# A helical minibinder against a tail protein, one side chain at a time

The starting design is a 94-residue minibinder whose five helices sit across two stretches of its target, a tail protein.

Target sequence: MNEKQMLEFTKDIASPFAKELHARSLANVGTILYLSKKGIIDLNDYLNFMNELKEGLMQSDDYEQETKEAIQAEFDFYRERLIG

Starting design: MEIVAELFFMLRTYPRSGKSLEEFIDDFSRVVGEVNPKRGRGLREIFRFALSQGLDSLRKALLAFFVFVLKVMGLPYSEESLDRFIKRSLREFQ

This is the structural model for those sequences.
Amino acid sequence: MNEKQMLEFTKDIASPFAKELHARSLANVGTILYLSKKGIIDLNDYLNFMNELKEGLMQSDDYEQETKEAIQAEFDFYRERLIG
Amino acid sequence: MEIVAELFFMLRTYPRSGKSLEEFIDDFSRVVGEVNPKRGRGLREIFRFALSQGLDSLRKALLAFFVFVLKVMGLPYSEESLDRFIKRSLREFQ
Repeated sequence: MNEKQMLEFTKDIASPFAKELHARSLANVGTILYLSKKGIIDLNDYLNFMNELKEGLMQSDDYEQETKEAIQAEFDFYRERLIG
Repeated sequence: MEIVAELFFMLRTYPRSGKSLEEFIDDFSRVVGEVNPKRGRGLREIFRFALSQGLDSLRKALLAFFVFVLKVMGLPYSEESLDRFIKRSLREFQ
């Protein structure tokens, strides 16, 4: 196996993994919306909690900038789909 | 995305944890395998091969993996910043 083949195989794993992960994130959003609809959680309270968690993670010295950008993007993904 | 953040965290923390690059690859691949075991097993094989070819090969494989995951998920990234982070982290193993 040469370097070009190695990188192609990596991409062939990464792409379906990312699609499967995206599907899991959508399923998680659906679960949260269902719990809110049933009155088990307060959606605004949940979003406030998630924002506080995000802010704490952004101030942590444990994460590199790339990690913080990914965390921010994940919270934005949830917020956009939960609020509409 | 919790999983993507965990993968970044492992890359940040494993070099100073006393674990080997092989242990890092195995654990990294196991986390990917939580989503789909075939993805985890395939990734472990590729990353172990990459490591056998040298640290630079593993760096390129890790970079390709993260770039493609972030691109497919539609998340912002800087390839140059990712490469610097990965390169630094891999050099800190030992």

Binder helices 2, 3 and 4 lie against the target's N-terminal helix, covering a hydrophobic stripe of Met6, Ile13, Phe17 and Leu21. Binder helices 1 and 5 reach a more acidic patch, running from the target loop around Glu64 into the helix bearing Glu66 and Glu74.

Each trial makes one mutation in the reference, meaning the best design so far. All structures and changes in binding are computed predictions, unconfirmed by measurement.

## 1. Val35→Asn

Binder Val35, in helix 2, rests against target Phe17, Glu20, Leu21 and Arg24. The Val35→Asn variant's predicted grip on the target is looser than before. It cannot be placed reliably on the target, so its contacts are unknown. A polar amide is probably a poor partner for the phenylalanine and leucine that valine covers.

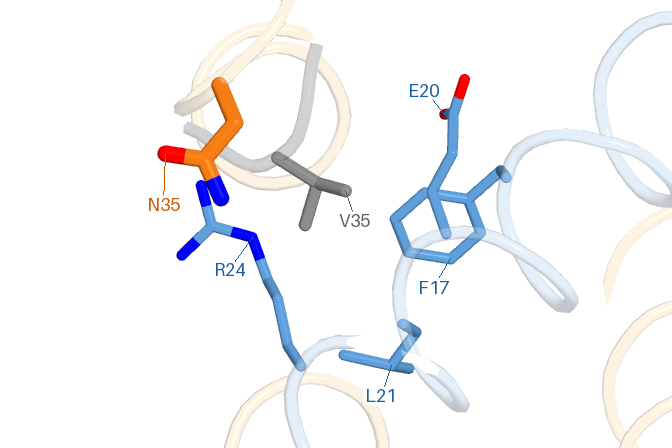
Val35→Asn overlaid on the reference pose, with the old side chain gray, the new one orange, and target Phe17, Glu20, Leu21 and Arg24 blue. Here and below, any dashes link polar atoms that lie close in one sampled model; some don't hold up in repeat predictions, and the text doesn't count them.

## 2. Arg12→Leu

In binder helix 1, Arg12 lies against target Glu64 and forms a salt bridge with it. Arg12→Leu probably impairs binding, according to the prediction. No dependable pose emerges, but leucine cannot pair with a carboxylate, and losing that pairing is the likely cost.

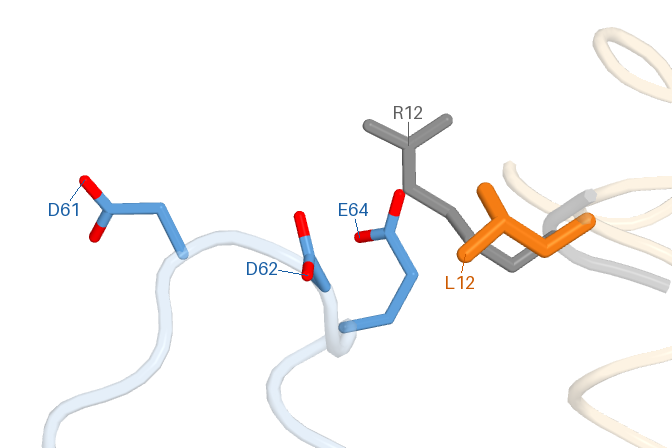
Arg12→Leu beside target Asp61, Asp62 and Glu64.

## 3. Ser81→Asn

Ser81, in binder helix 5, contacts target Glu66. The Ser81→Asn variant is predicted to keep roughly the affinity of the reference, so serine stays. Asparagine only grazes Glu66, which suggests that close contact from this position contributes little.

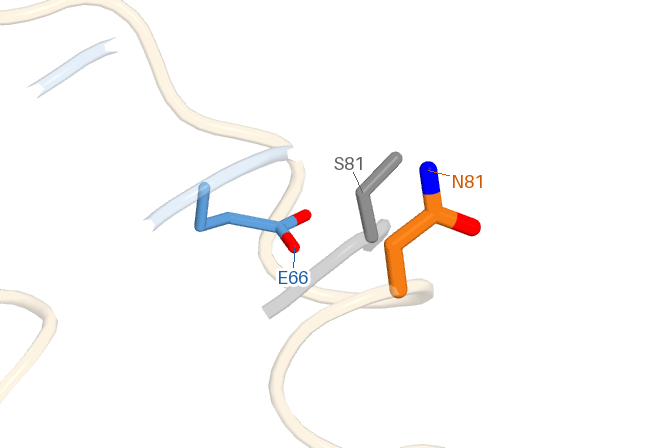
Ser81→Asn next to target Glu66.

## 4. Glu34→Gln

Binder Glu34, in helix 2, is linked to target Arg24 by a backbone hydrogen bond. For the Glu34→Gln variant, we'd expect binding on par with the reference's, and the mutation is not kept. Glutamine makes only marginal contact with Arg24, so neither that bond nor the negative charge seems to matter much.

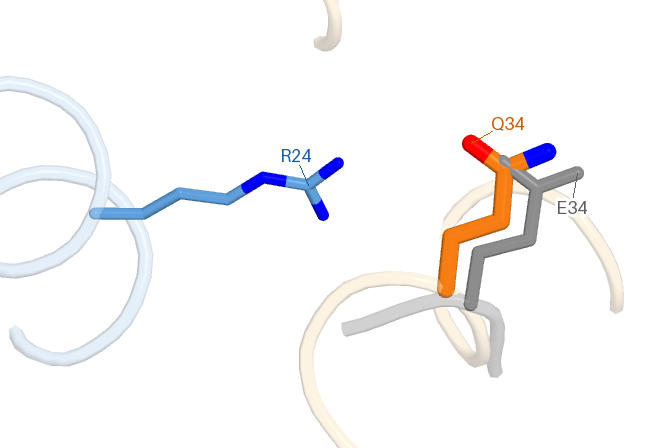
Glu34→Gln with target Arg24.

## 5. Met1→Lys

The binder's N-terminal Met1 lies against target Ala70 and Glu74. With Met1→Lys, predicted binding suffers badly, and the variant has no trustworthy pose. Lysine might look like a natural partner for Glu74, but the site may favor methionine's nonpolar packing, and partly burying a charge is expensive.

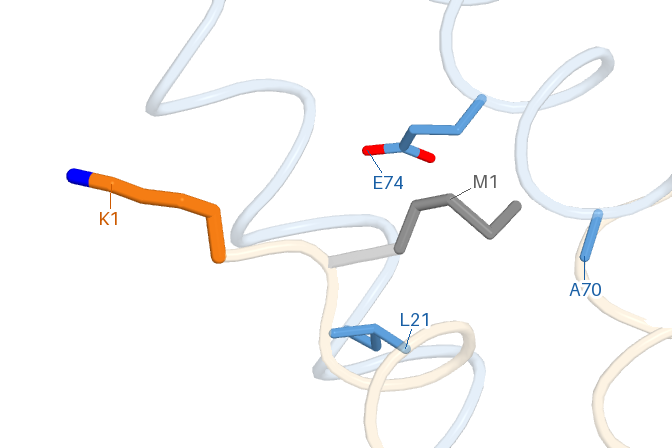
Met1→Lys overlaid on the reference pose, with target Leu21, Ala70 and Glu74.

## 6. Arg39→Leu

Arg39, in binder helix 3, runs along target Ile13 and Pro16 and forms a salt bridge with Glu20. The Arg39→Leu variant's modelled grip is about the same as before, so arginine remains.

Leucine keeps the Ile13 and Pro16 contacts and adds target Phe17, while binder Ser81 gains a hydrogen bond to target Glu66. These gains plausibly offset the lost salt bridge.

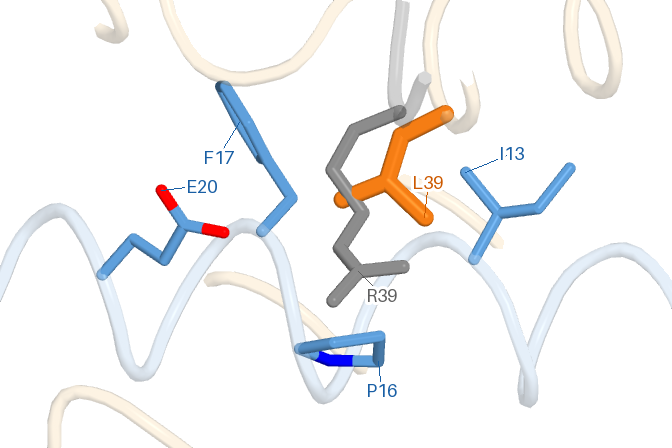
Arg39→Leu among target Ile13, Pro16, Phe17 and Glu20.

## 7. Ala50→Trp

Binder Ala50, further along helix 3, just brushes target Met6. The calculation indicates that Ala50→Trp probably impairs binding. There is no reliable complex to inspect, but the indole may be too large for the space beside the target helix.

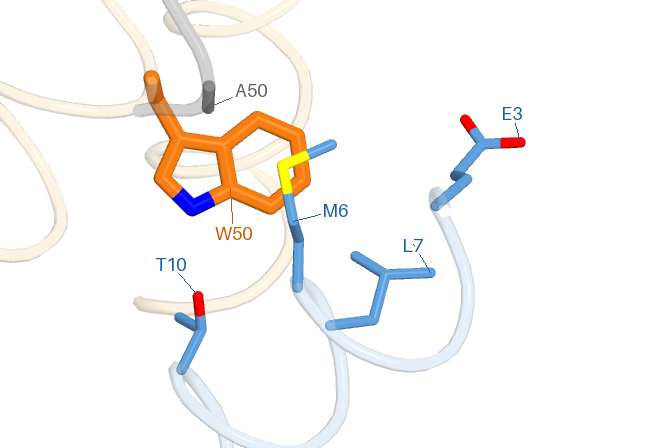
Ala50→Trp near target Glu3, Met6, Leu7 and Thr10.

## 8. Met1→Asp

Binder Met1, still against target Ala70 and Glu74, now becomes an acid. The Met1→Asp variant is predicted to lose affinity, though less severely than the lysine variant, and its placement is uncertain. Since both charges do harm, the loss of a flexible nonpolar side chain is a likelier common cause than repulsion from Glu74.

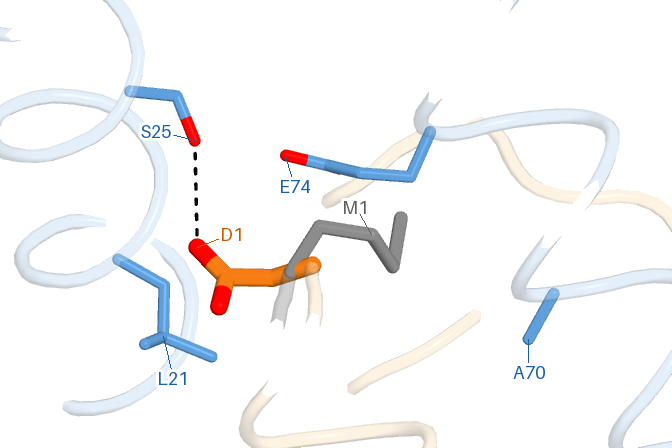
Met1→Asp with target Leu21, Ser25, Ala70 and Glu74.

## 9. Glu2→Ser

Glu2, in the binder's N-terminal loop, scarcely reaches target Glu74. For the Glu2→Ser variant, we'd expect stronger binding, and it becomes the reference.

Serine settles against Glu74, and binder Phe8 picks up a contact with target Glu66. Removing a carboxylate probably eases repulsion and lets this end of the binder sit closer to the acidic patch.

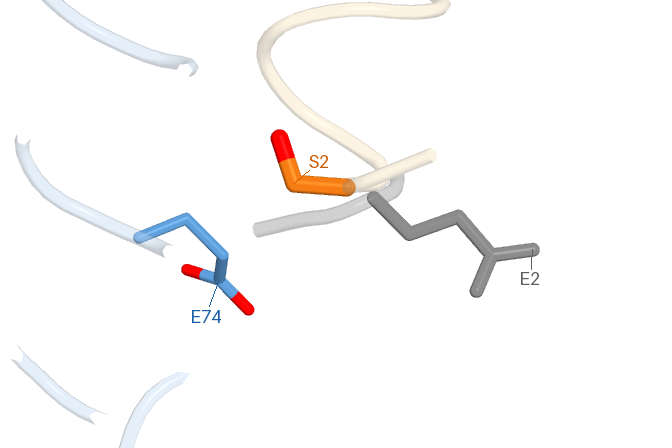
Glu2→Ser beside target Glu74.

## 10. Ser57→Asn

Ser57, in binder helix 4, makes glancing contact with target Met6. With Ser57→Asn, predicted binding is essentially unaffected, and the reference stands. Asparagine skims target Glu3 and Met6, while binder Phe49 loses its contact with Met6. This edge of the interface seems to tolerate small rearrangements.

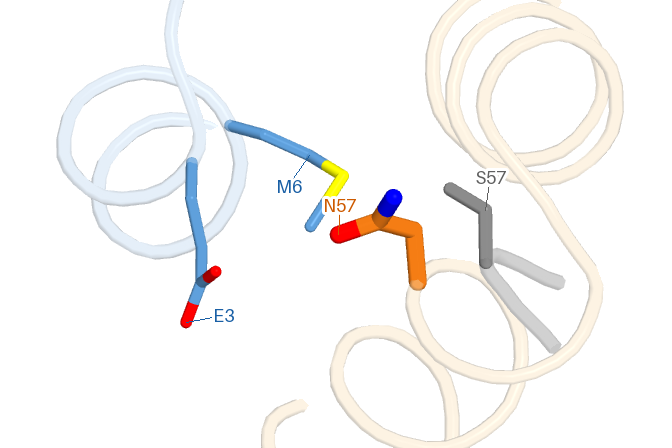
Ser57→Asn near target Glu3 and Met6.

## 11. Ala5→Gly

In the current reference, Ala5 of binder helix 1 sits against target Ile71. The Ala5→Gly variant's computed grip is looser than before. Glycine gives up Ile71 and only grazes target Thr67. The missing methyl group could cost both packing and helix stability, since glycine makes the backbone more flexible.

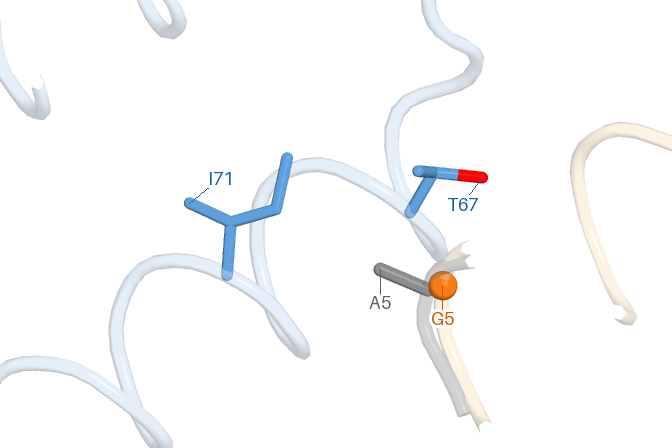
Ala5→Gly with target Thr67 and Ile71.

## 12. Val32→Ala

Binder Val32, in helix 2, presses on target Phe17. Val32→Ala is predicted to impair binding severely, and no convincing pose is found. Alanine is presumably too short to cover the aromatic ring. Taken with Val35→Asn, this suggests that Phe17 needs neighbors that are both nonpolar and large enough.

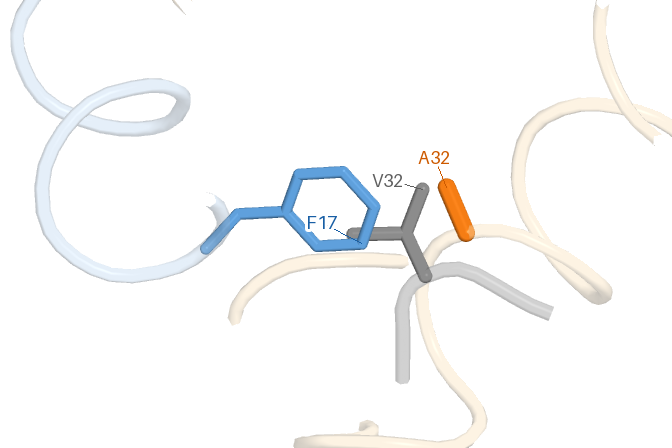
Val32→Ala next to target Phe17.

## 13. Arg12→Tyr

Binder Arg12 now contacts target Asp62 and hydrogen-bonds to the backbone of Asp61 and Asp62, alongside its salt bridge with Glu64. The Arg12→Tyr variant is expected to lose a great deal of affinity.

Its binding geometry is unresolved. Tyrosine, like leucine, lacks arginine's positive charge and its fan of hydrogen-bond donors, which probably explains why neither suits this acidic loop.

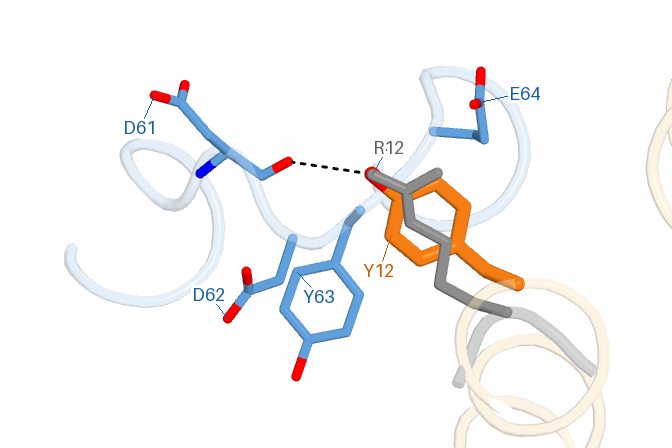
Arg12→Tyr beside target Asp61, Asp62, Tyr63 and Glu64.

## 14. Phe9→Gln

The binder's Phe9, a helical turn from Arg12, leans on target Asp62 and Tyr63. For the Phe9→Gln variant, we'd expect binding to be stronger than the reference's, and the mutation is carried forward with Glu2→Ser.

Glutamine stays against Tyr63 and adds a hydrogen bond to the backbone of Asp62. The likely advantage is that an amide can satisfy a polar backbone group that a phenyl ring merely covers.

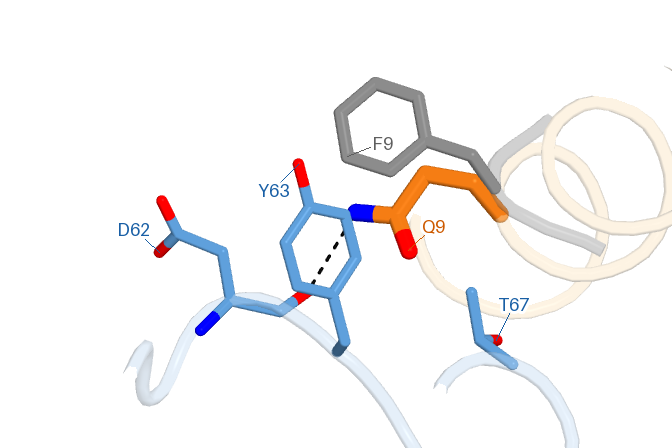
Binder Phe9→Gln with target Asp62, Tyr63 and Thr67.

## 15. Leu82→Ile

Leu82, in binder helix 5, rests on target Glu66. With Leu82→Ile, predicted binding improves greatly, and this variant becomes the reference.

Isoleucine hardly touches Glu66, so the contacts don't explain the gain. Moving the side chain's branch point might alter how helix 5 sits, but that is conjecture.

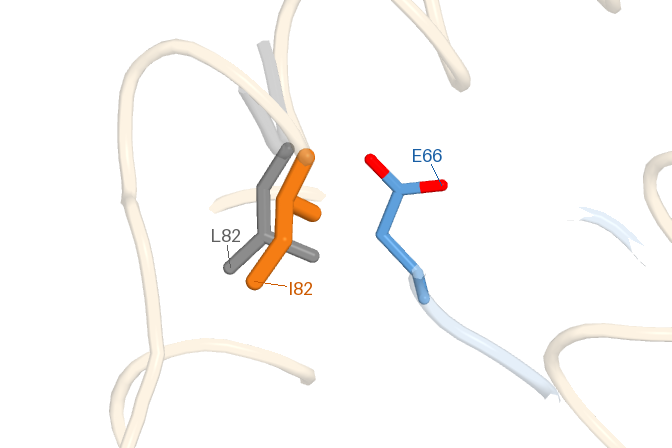
Leu82→Ile next to target Glu66.

## 16. Leu75→Phe

Binder Leu75, in the loop between helices 4 and 5, contacts target Ala73. The Leu75→Phe variant's predicted grip is tighter than before, and the mutation is kept.

Phenylalanine spans target Ala73 and Glu74. Elsewhere, binder Ala5 regains contact with target Ile71, while binder Ser2 loses a backbone hydrogen bond it had acquired with Glu74. Broader packing along this target helix seems to outweigh that loss.

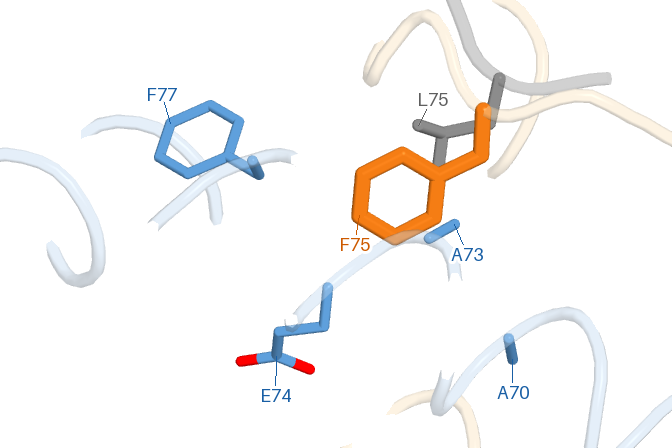
Leu75→Phe among target Ala70, Ala73, Glu74 and Phe77.

## The final design and what the target wants

The best design combines Glu2→Ser + Phe9→Gln + Leu75→Phe + Leu82→Ile. It is predicted to bind far better than the start, and its interface is modelled with confidence.

Final sequence: MSIVAELFQMLRTYPRSGKSLEEFIDDFSRVVGEVNPKRGRGLREIFRFALSQGLDSLRKALLAFFVFVLKVMGFPYSEESIDRFIKRSLREFQ

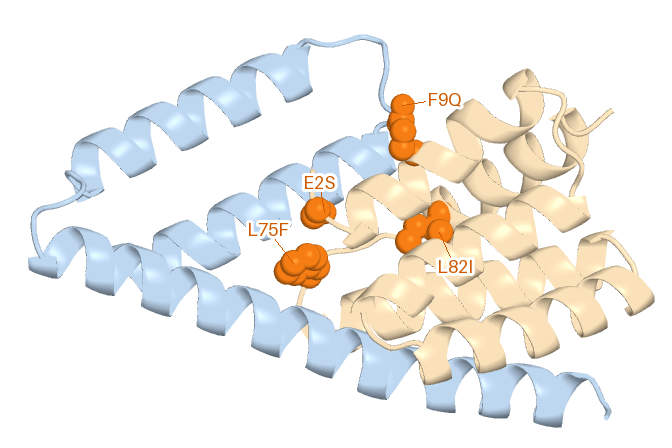
The whole final complex, with the target pale blue, the binder pale orange and the side chains that differ from the start as orange spheres.

Along the target's N-terminal helix, the predictions favor well-fitted hydrophobic cover, especially around Phe17. Binder Val32 and Val35 supply it, and shrinking the first or making the second polar is costly. Binder Leu7, Phe65 and Val69 also surround that ring, though they are untested. Binder position 39 accepts arginine or leucine, while position 50 prefers alanine to tryptophan.

At the target's Asp61 to Glu64 loop, the predictions favor hydrogen-bond donors that reach the backbone: glutamine at binder position 9 and arginine at 12, which also pairs with Glu64. Along the following target helix, they favor serine over glutamate at binder position 2, alanine over glycine at 5, and phenylalanine over leucine at 75. Isoleucine is strongly preferred to leucine at binder position 82, for reasons that remain unclear.

The modest polar swaps at binder positions 34, 57 and 81 change little. What the predictions discourage is a charged side chain at binder position 1, an uncharged replacement for binder Arg12, and thinner nonpolar cover over target Phe17.